# Substitutions in a minibinder against a PqqD family protein

The target is a PqqD family protein from *Pseudazoarcus pumilus*.

Target sequence: MSSSGSNRGIAYVFRPDVVATLVEDGAVLLDLDSKYFYSANQGAWQVLMPFETGATFGQIREHCRLLGADEADLVAVDGICEQLLADTLIEPIEGDCPPLSVEGGDWAFPTFEKHREPLQKIMASAFDPSIPLAE

Starting binder sequence: RLSAKTREKIRRMIRRFRRIAGDNDALLIALLAFYAEEIREIAEENGDGDLSDAEIVKLAISIIRQ

Structure prediction before any mutation:
């Protein structure tokens, strides 16, 4: 068993309005309700990806440790998980969480950055409203 | 399954957003997320059923990656 021995912790999943996906240089996480978005590197993706199907924070820590995370990395992993809760990007699951079975990738110190302004404000400053979006 | 008409409207939005985002796929996907309600309205007009905004954005991302 590759979990950190805490299958009894609270399991979380992304809210239905949250989309997380890989991009060329890492990953992006989108909150379609608040219109904030977050950038992530490949290390942070390893923290985010398990929440697609559900994971406990203990499972996330063990996943990252097995990929090569050291103690400083794991402090950052914990910080990302706490931010996901604080910004209401994940919600608890009732019932048992299955063992984490995800394909890992290369490890890097995880970086996860919330953009300071909601996307709506960025769009208003950059977008020409005279151009139709869909025809 | 999306209709051909809905897919074509989404492709037009992607091309327009690509002009804004350039090679920045994160910004492109963020633009799609910003306009998810409008994409969903297009899908409903074309009879593609009740999809959530998240489902629409995920389908649009899959179109980008074709």
């Amino acid at each position: 068993m590759s979990s950190s021995g805490s299958n009894r912790g609270i399991a979380y999943v992304f809210r239905p309005d949250v989309v997380a996906t890989l991009v060329e240089d890492g990953a992006v996480l989108l909150d379609l309700d608040s219109k904030y978005f977050y950038s992530a590197n490949q290390g942070a993706w390893q923290v985010l990806m398990p929440f697609e199907t559900g994971a406990t924070f203990g499972q996330i820590r063990e996943h990252c440790r097995l990929l090569g995370a050291d103690e400083a990395d794991l402090v950052a992993v914990d910080g990302i998980c706490e931010q996901l809760l604080a910004d209401t990007l994940i919600e608890p699951i009732e019932g048992d969480c299955p063992p984490l079975s995800v394909e890992g990738g290369d490890w890097a110190f995880p970086t996860f950055e919330k953009h300071r302004e909601p996307l709506q404000k960025i769009m208003a400053s950059a977008f020409d409203p005279s151009i139709p979006l869909a025809e | 399954r999306l209709s051909a008409k809905t897919r074509e409207k989404i492709r037009r939005m992607i091309r327009r957003f690509r002009r804004i985002a350039g090679d920045n796929d994160a910004l492109l996907i963020a633009l799609l997320a910003f306009y998810a309600e409008e994409i969903r309205e297009i899908a409903e007009e074309n009879g593609d059923g009740d999809l959530s905004d998240a489902e629409i954005v995920k389908l649009a991302i899959s179109i980008i990656r074709q």

All structures and binding changes described here are computational predictions, not measurements.

## Mutant 1: F to E at position 34, R to Q at 65

Binder F34 lies in helix 2 and R65 in helix 3. Their contacts are unknown, because the starting design cannot be placed reliably on the target. The pair gives a predicted loss. Placement remains uncertain, so no contact explains the result.

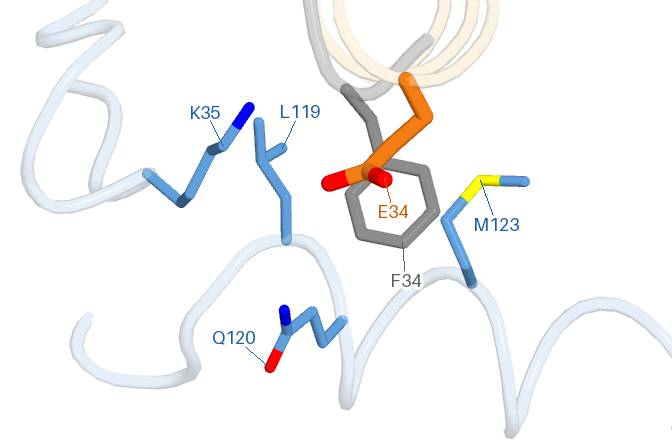
F to E at position 34 beside target K35, L119, Q120 and M123, with the old side chain gray, the new orange and target residues blue. Each close-up shows one of several predicted models, with close polar atoms joined by dashes; some don't hold up in repeat predictions, and the text doesn't count them.

## Mutant 2: R to A at position 16

This substitution shortens the starting design's R16, a helix 1 residue with no established partner. A loss is predicted. The binder still lacks a dependable pose, leaving the cause open.

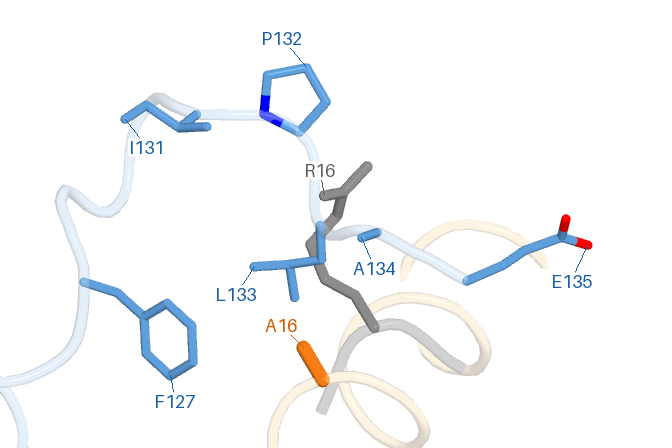
R to A at position 16, with target F127, P132, L133 and E135.

## Mutant 3: R to Y at position 16, Y to V at 35, V to T at 57

One residue changes in each helix of the starting design, none with known contacts. The outcome is a predicted loss, again without a trustworthy pose to interpret. The start remains the best design so far.

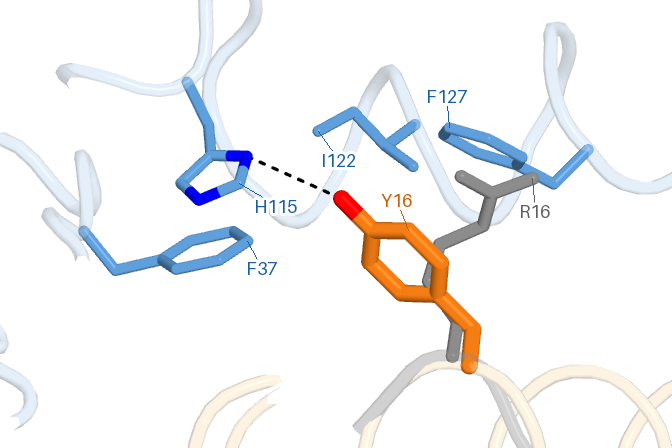
R to Y at position 16, with the old binder overlaid on the new pose near target F37, H115, I122 and F127.

## Mutant 4: F to Y at position 34, E to D at 38

Both substitutions fall in helix 2, where the old residues have no assignable partners. Together they bring a predicted gain and are carried forward. A defined interface emerges, with binder Y34 against target Q120 and M123, while D38 makes no lasting contact. Tyrosine's ring and hydroxyl plausibly suit this mixed nonpolar and polar patch, although neither substitution is tested alone.

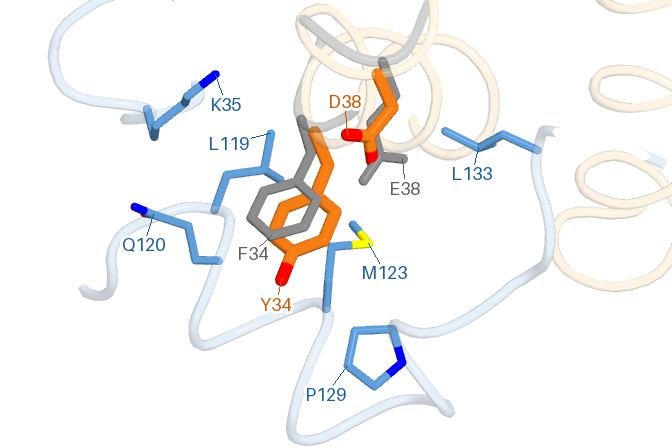
F to Y at position 34 and E to D at 38, with target K35, Q120, M123 and L133.

## Mutant 5: L to Y at positions 27 and 51, K to R at 58

In mutant 4, L27 of helix 2 grazes target M123, loop residue L51 has no stable partner, and K58 of helix 3 rests on target V19. A predicted gain makes this the best design so far.

Binder Y27 now packs against M123, while Y51 remains unengaged. R58 keeps the V19 contact and hydrogen-bonds to the backbone of target P16 and V18, and binder A54 meets target D17. The larger ring and arginine's several hydrogen-bond donors may both help, but their contributions cannot be separated.

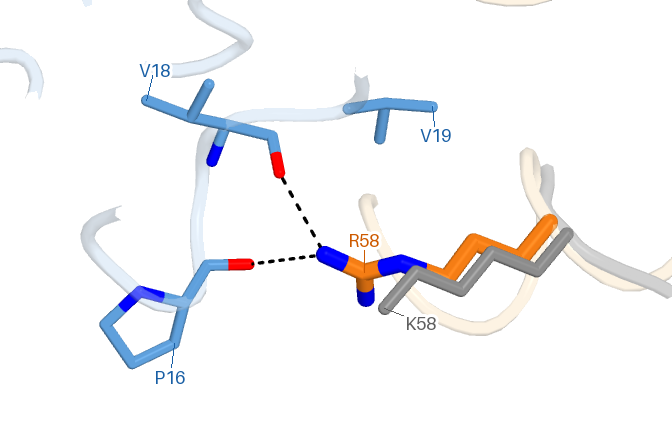
K to R at position 58, with target P16, V18 and V19.

## Mutant 6: A to D at position 33

Binder A33, in helix 2, sits against target L30 and forms a backbone hydrogen bond with target K35. Aspartate causes a large predicted loss, and the binder can no longer be placed with confidence. A larger, charged group probably fits poorly so close to a leucine.

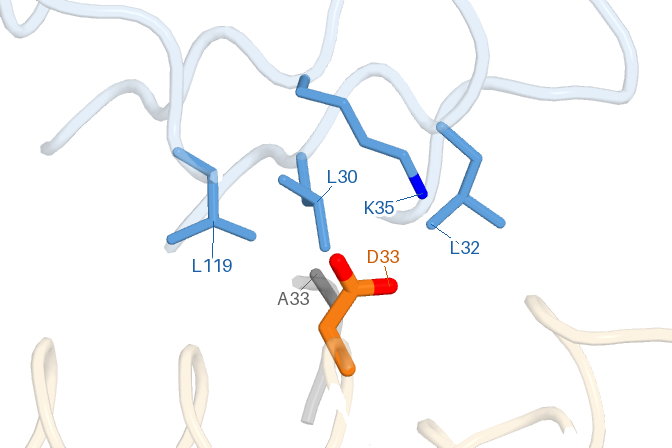
A to D at position 33, with target L30, L32, K35 and L119.

## Mutant 7: K to Y at position 9

In helix 1, binder K9 only brushes target L133. Predicted binding is essentially unchanged, and the substitution is not kept. Y9 finds no steady partner, suggesting a peripheral position.

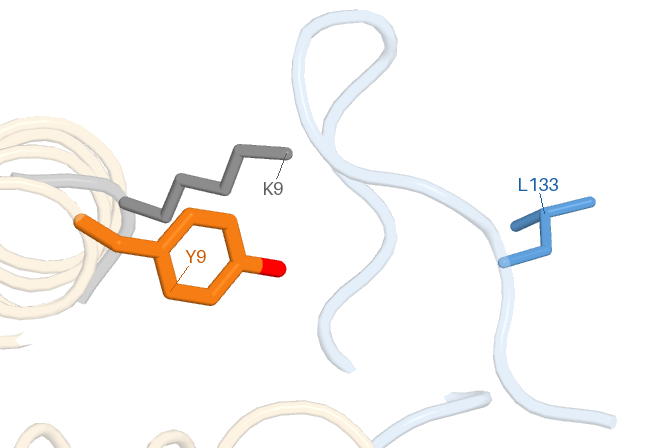
K to Y at position 9, with target L133.

## Mutant 8: R to L at position 16, I to V at 20, Y to F at 34

In helix 1, binder R16 hydrogen-bonds to the backbone of target P132, and I20 touches target A126 and F127. Binder Y34 lies on target Q120 and M123. The predicted loss is large.

L16 touches P132 without the hydrogen bond, V20 disengages, and F34 retains both partners while adding target L119. Binder A54 and R58 also lose their links to target D17 and P16. Weaker anchoring of helix 1 is a plausible cause, though the missing tyrosine hydroxyl may matter too.

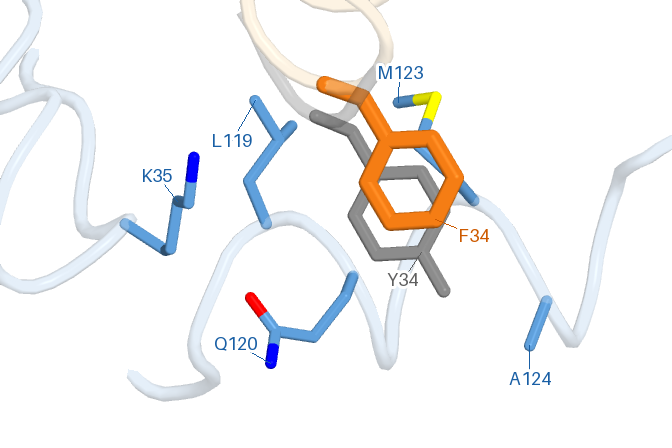
Y to F at position 34, with target K35, L119, Q120 and M123.

## Mutant 9: A to E at position 26

Binder A26, in helix 2, lightly touches target V23, V28 and F37. Glutamate produces a predicted loss. Although E26 packs against V28, the cost of putting a charge among nonpolar residues likely outweighs that contact.

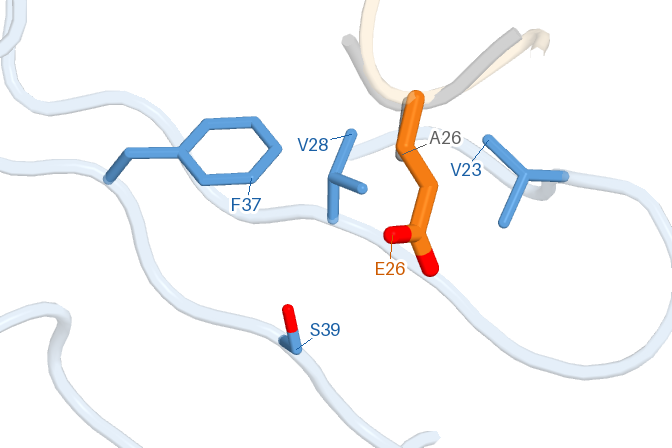
A to E at position 26, with target V23, V28, F37 and S39.

## Mutant 10: R to F at position 65

Near the end of helix 3, binder R65 hydrogen-bonds to the backbone of target L22. The prediction stays about level, so arginine is retained. F65 merely skims target L22 and V23. Binder Y27, I29 and Y34 gain contacts while Y35, A54 and R58 lose some, and these shifts may cancel.

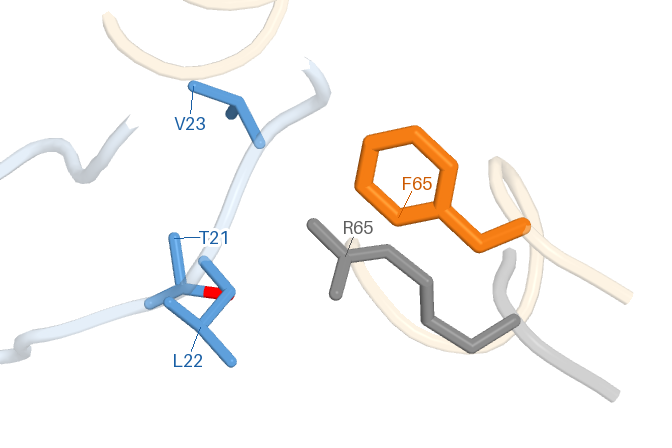
R to F at position 65, with target T21, L22 and V23.

## Mutant 11: R to L at position 16, F to N at 17, Y to S at 34

Binder R16 bonds to the backbone of target P132, its neighbour F17 rests on target F127, and Y34 covers target Q120 and M123. Replacing them leads to a predicted loss. None of the new residues holds a contact, so the shorter side chains presumably fail to reach; their individual effects are unknown.

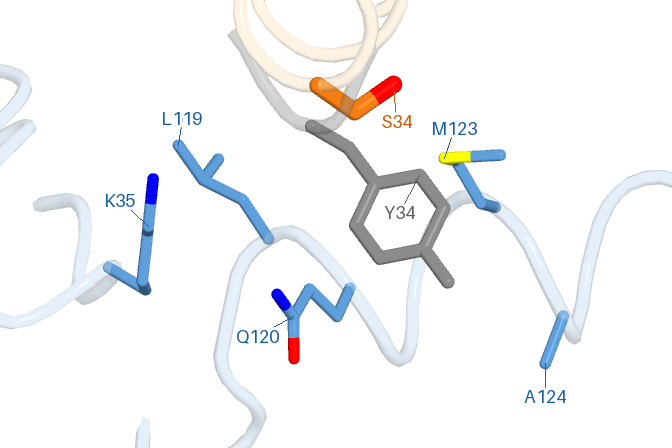
Y to S at position 34, with target K35, L119, Q120 and M123.

## Mutant 12: M to F at position 13, I to E at 29, Y to M at 34

Binder M13, in helix 1, contacts target L133. In helix 2, I29 meets target L30, and Y34 meets target Q120 and M123. A large predicted loss follows, and no reliable pose survives. Placing glutamate against L30 is a likely liability, but the other substitutions could contribute.

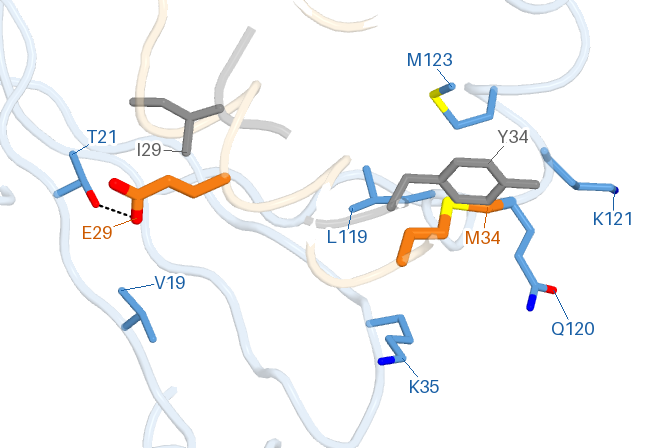
Y to M at position 34 and I to E at 29, with target V19, T21, Q120 and M123.

## Mutant 13: R to K at position 65

Lysine replaces the binder arginine that bonds to the backbone of target L22. No appreciable change is predicted, and mutant 5 remains the best design so far. K65 preserves that hydrogen bond and adds one to target T21, suggesting that either long, basic side chain can serve.

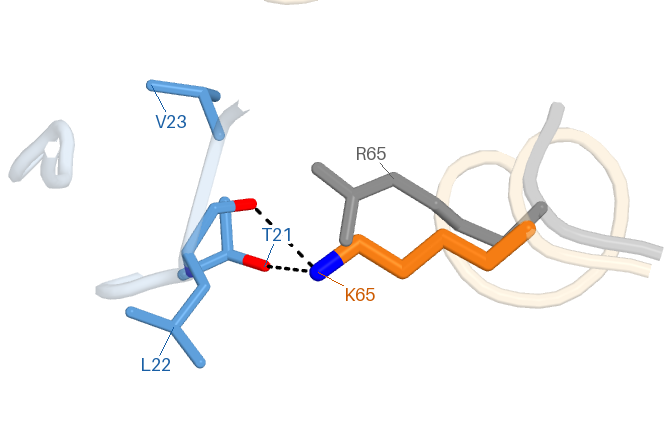
R to K at position 65, with target T21, L22 and V23.

## Mutant 14: A to G at position 33

This substitution removes the methyl group of binder A33, which touches target L30 while the backbone bonds to target K35. The result is a large predicted gain, and glycine is carried forward.

G33 gives up the L30 contact but keeps the hydrogen bond. Binder Y34 adds its own backbone bond to K35, Y27 reaches target L119, and I29 reaches target T21, although A54 and R58 lose their links to target D17 and P16. Glycine usually destabilizes a helix, but here it probably lets helix 2 settle closer to the target. Limited room would also explain the result with aspartate.

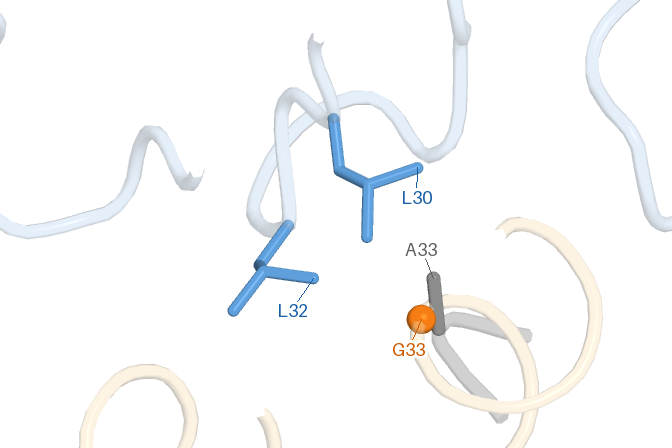
A to G at position 33, with target L30 and L32.

## Mutant 15: F to V at position 17, I to M at 29, D to P at 53

In mutant 14, F17 lies against target L133, I29 against target T21, V28 and L30, and D53 of helix 3 just reaches target L32. This combination incurs a large predicted loss.

V17 loses contact, whereas M29 and P53 keep their predecessors' partners. Both backbone bonds to target K35 vanish, as does the contact between binder Y27 and target L119. Helix 2 appears to shift, though which substitution moves it is unclear.

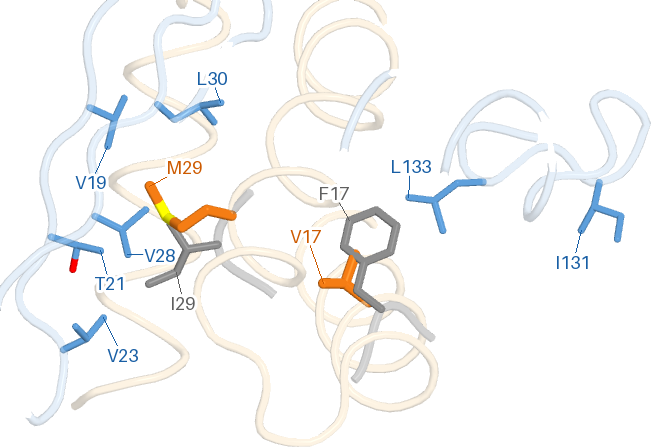
I to M at position 29 and F to V at 17, with target T21, V28, L30 and L133.

## Mutant 16: E to K at position 37, A to N at 54, V to L at 57

Binder E37, in helix 2, forms a salt bridge with target K35. In helix 3, A54 grazes target P16, V19 and L32, while V57 packs against the latter two. The substitutions give a large predicted loss.

K37 has no stable partner, N54 touches V19 and bonds to the backbone of target P16 and V18, and L57 keeps valine's contacts. Binder R58 trades its bond to V18 for a salt bridge with target E52, and A26 meets target V28. Meanwhile, binder I29 leaves target L30 and G33 loses its bond to K35. Charge reversal beside K35 is a likely cause, though crowding by the larger helix 3 residues is also possible.

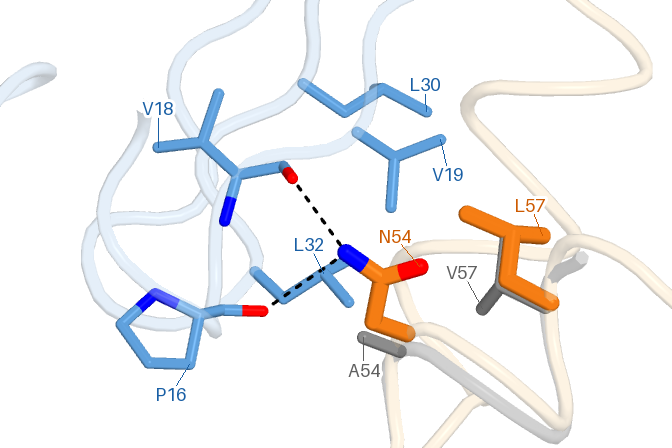
A to N at position 54 and V to L at 57, with target P16, V18, V19 and L32.

## The final design and what the predictions favor

Mutant 14 is the best design overall, with a large predicted gain over the start and a confidently modelled interface. It carries Y27, G33, Y34, D38, Y51 and R58.

Final binder sequence: RLSAKTREKIRRMIRRFRRIAGDNDAYLIALLGYYAEDIREIAEENGDGDYSDAEIVRLAISIIRQ

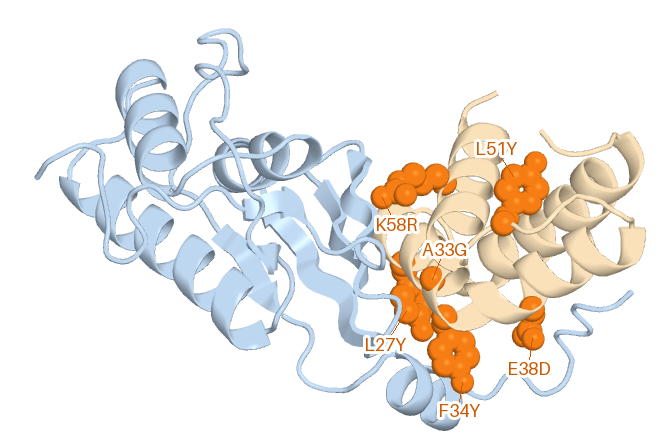
The final complex, with the target pale blue, the binder pale orange and side chains that differ from the start as orange spheres.

The predictions favor a closely seated helix 2. Glycine at binder position 33 is the best-supported choice, since its gain comes from a single substitution. Target K35 then engages the backbone of binder G33 and Y34 and the acidic side chain of E37. Tyrosines at binder positions 27 and 34, each introduced alongside other substitutions, cover the target helix from L119 to M123. Nonpolar binder I29, A30 and L31 meet target L30, F37 and M123, respectively.

On the flanks, the modelled interface uses bulky hydrophobic binder residues M13, F17 and Y35 against target L133, with R16 beside target P132. In helix 3, aliphatic V57 and I61 cover target V19, L32 and T21, while R58 donates a hydrogen bond to the backbone of target V18. Binder positions 9 and 65 tolerate the single substitutions tried.

The predictions disfavor acidic residues facing nonpolar target surface at binder positions 26 and 33, and possibly 29. Combined substitutions also argue, less directly, against shrinking the aromatics at 17 and 34 or placing a positive charge at 37. New contacts alone do not ensure a predicted gain, particularly when the bonds to target K35 are lost.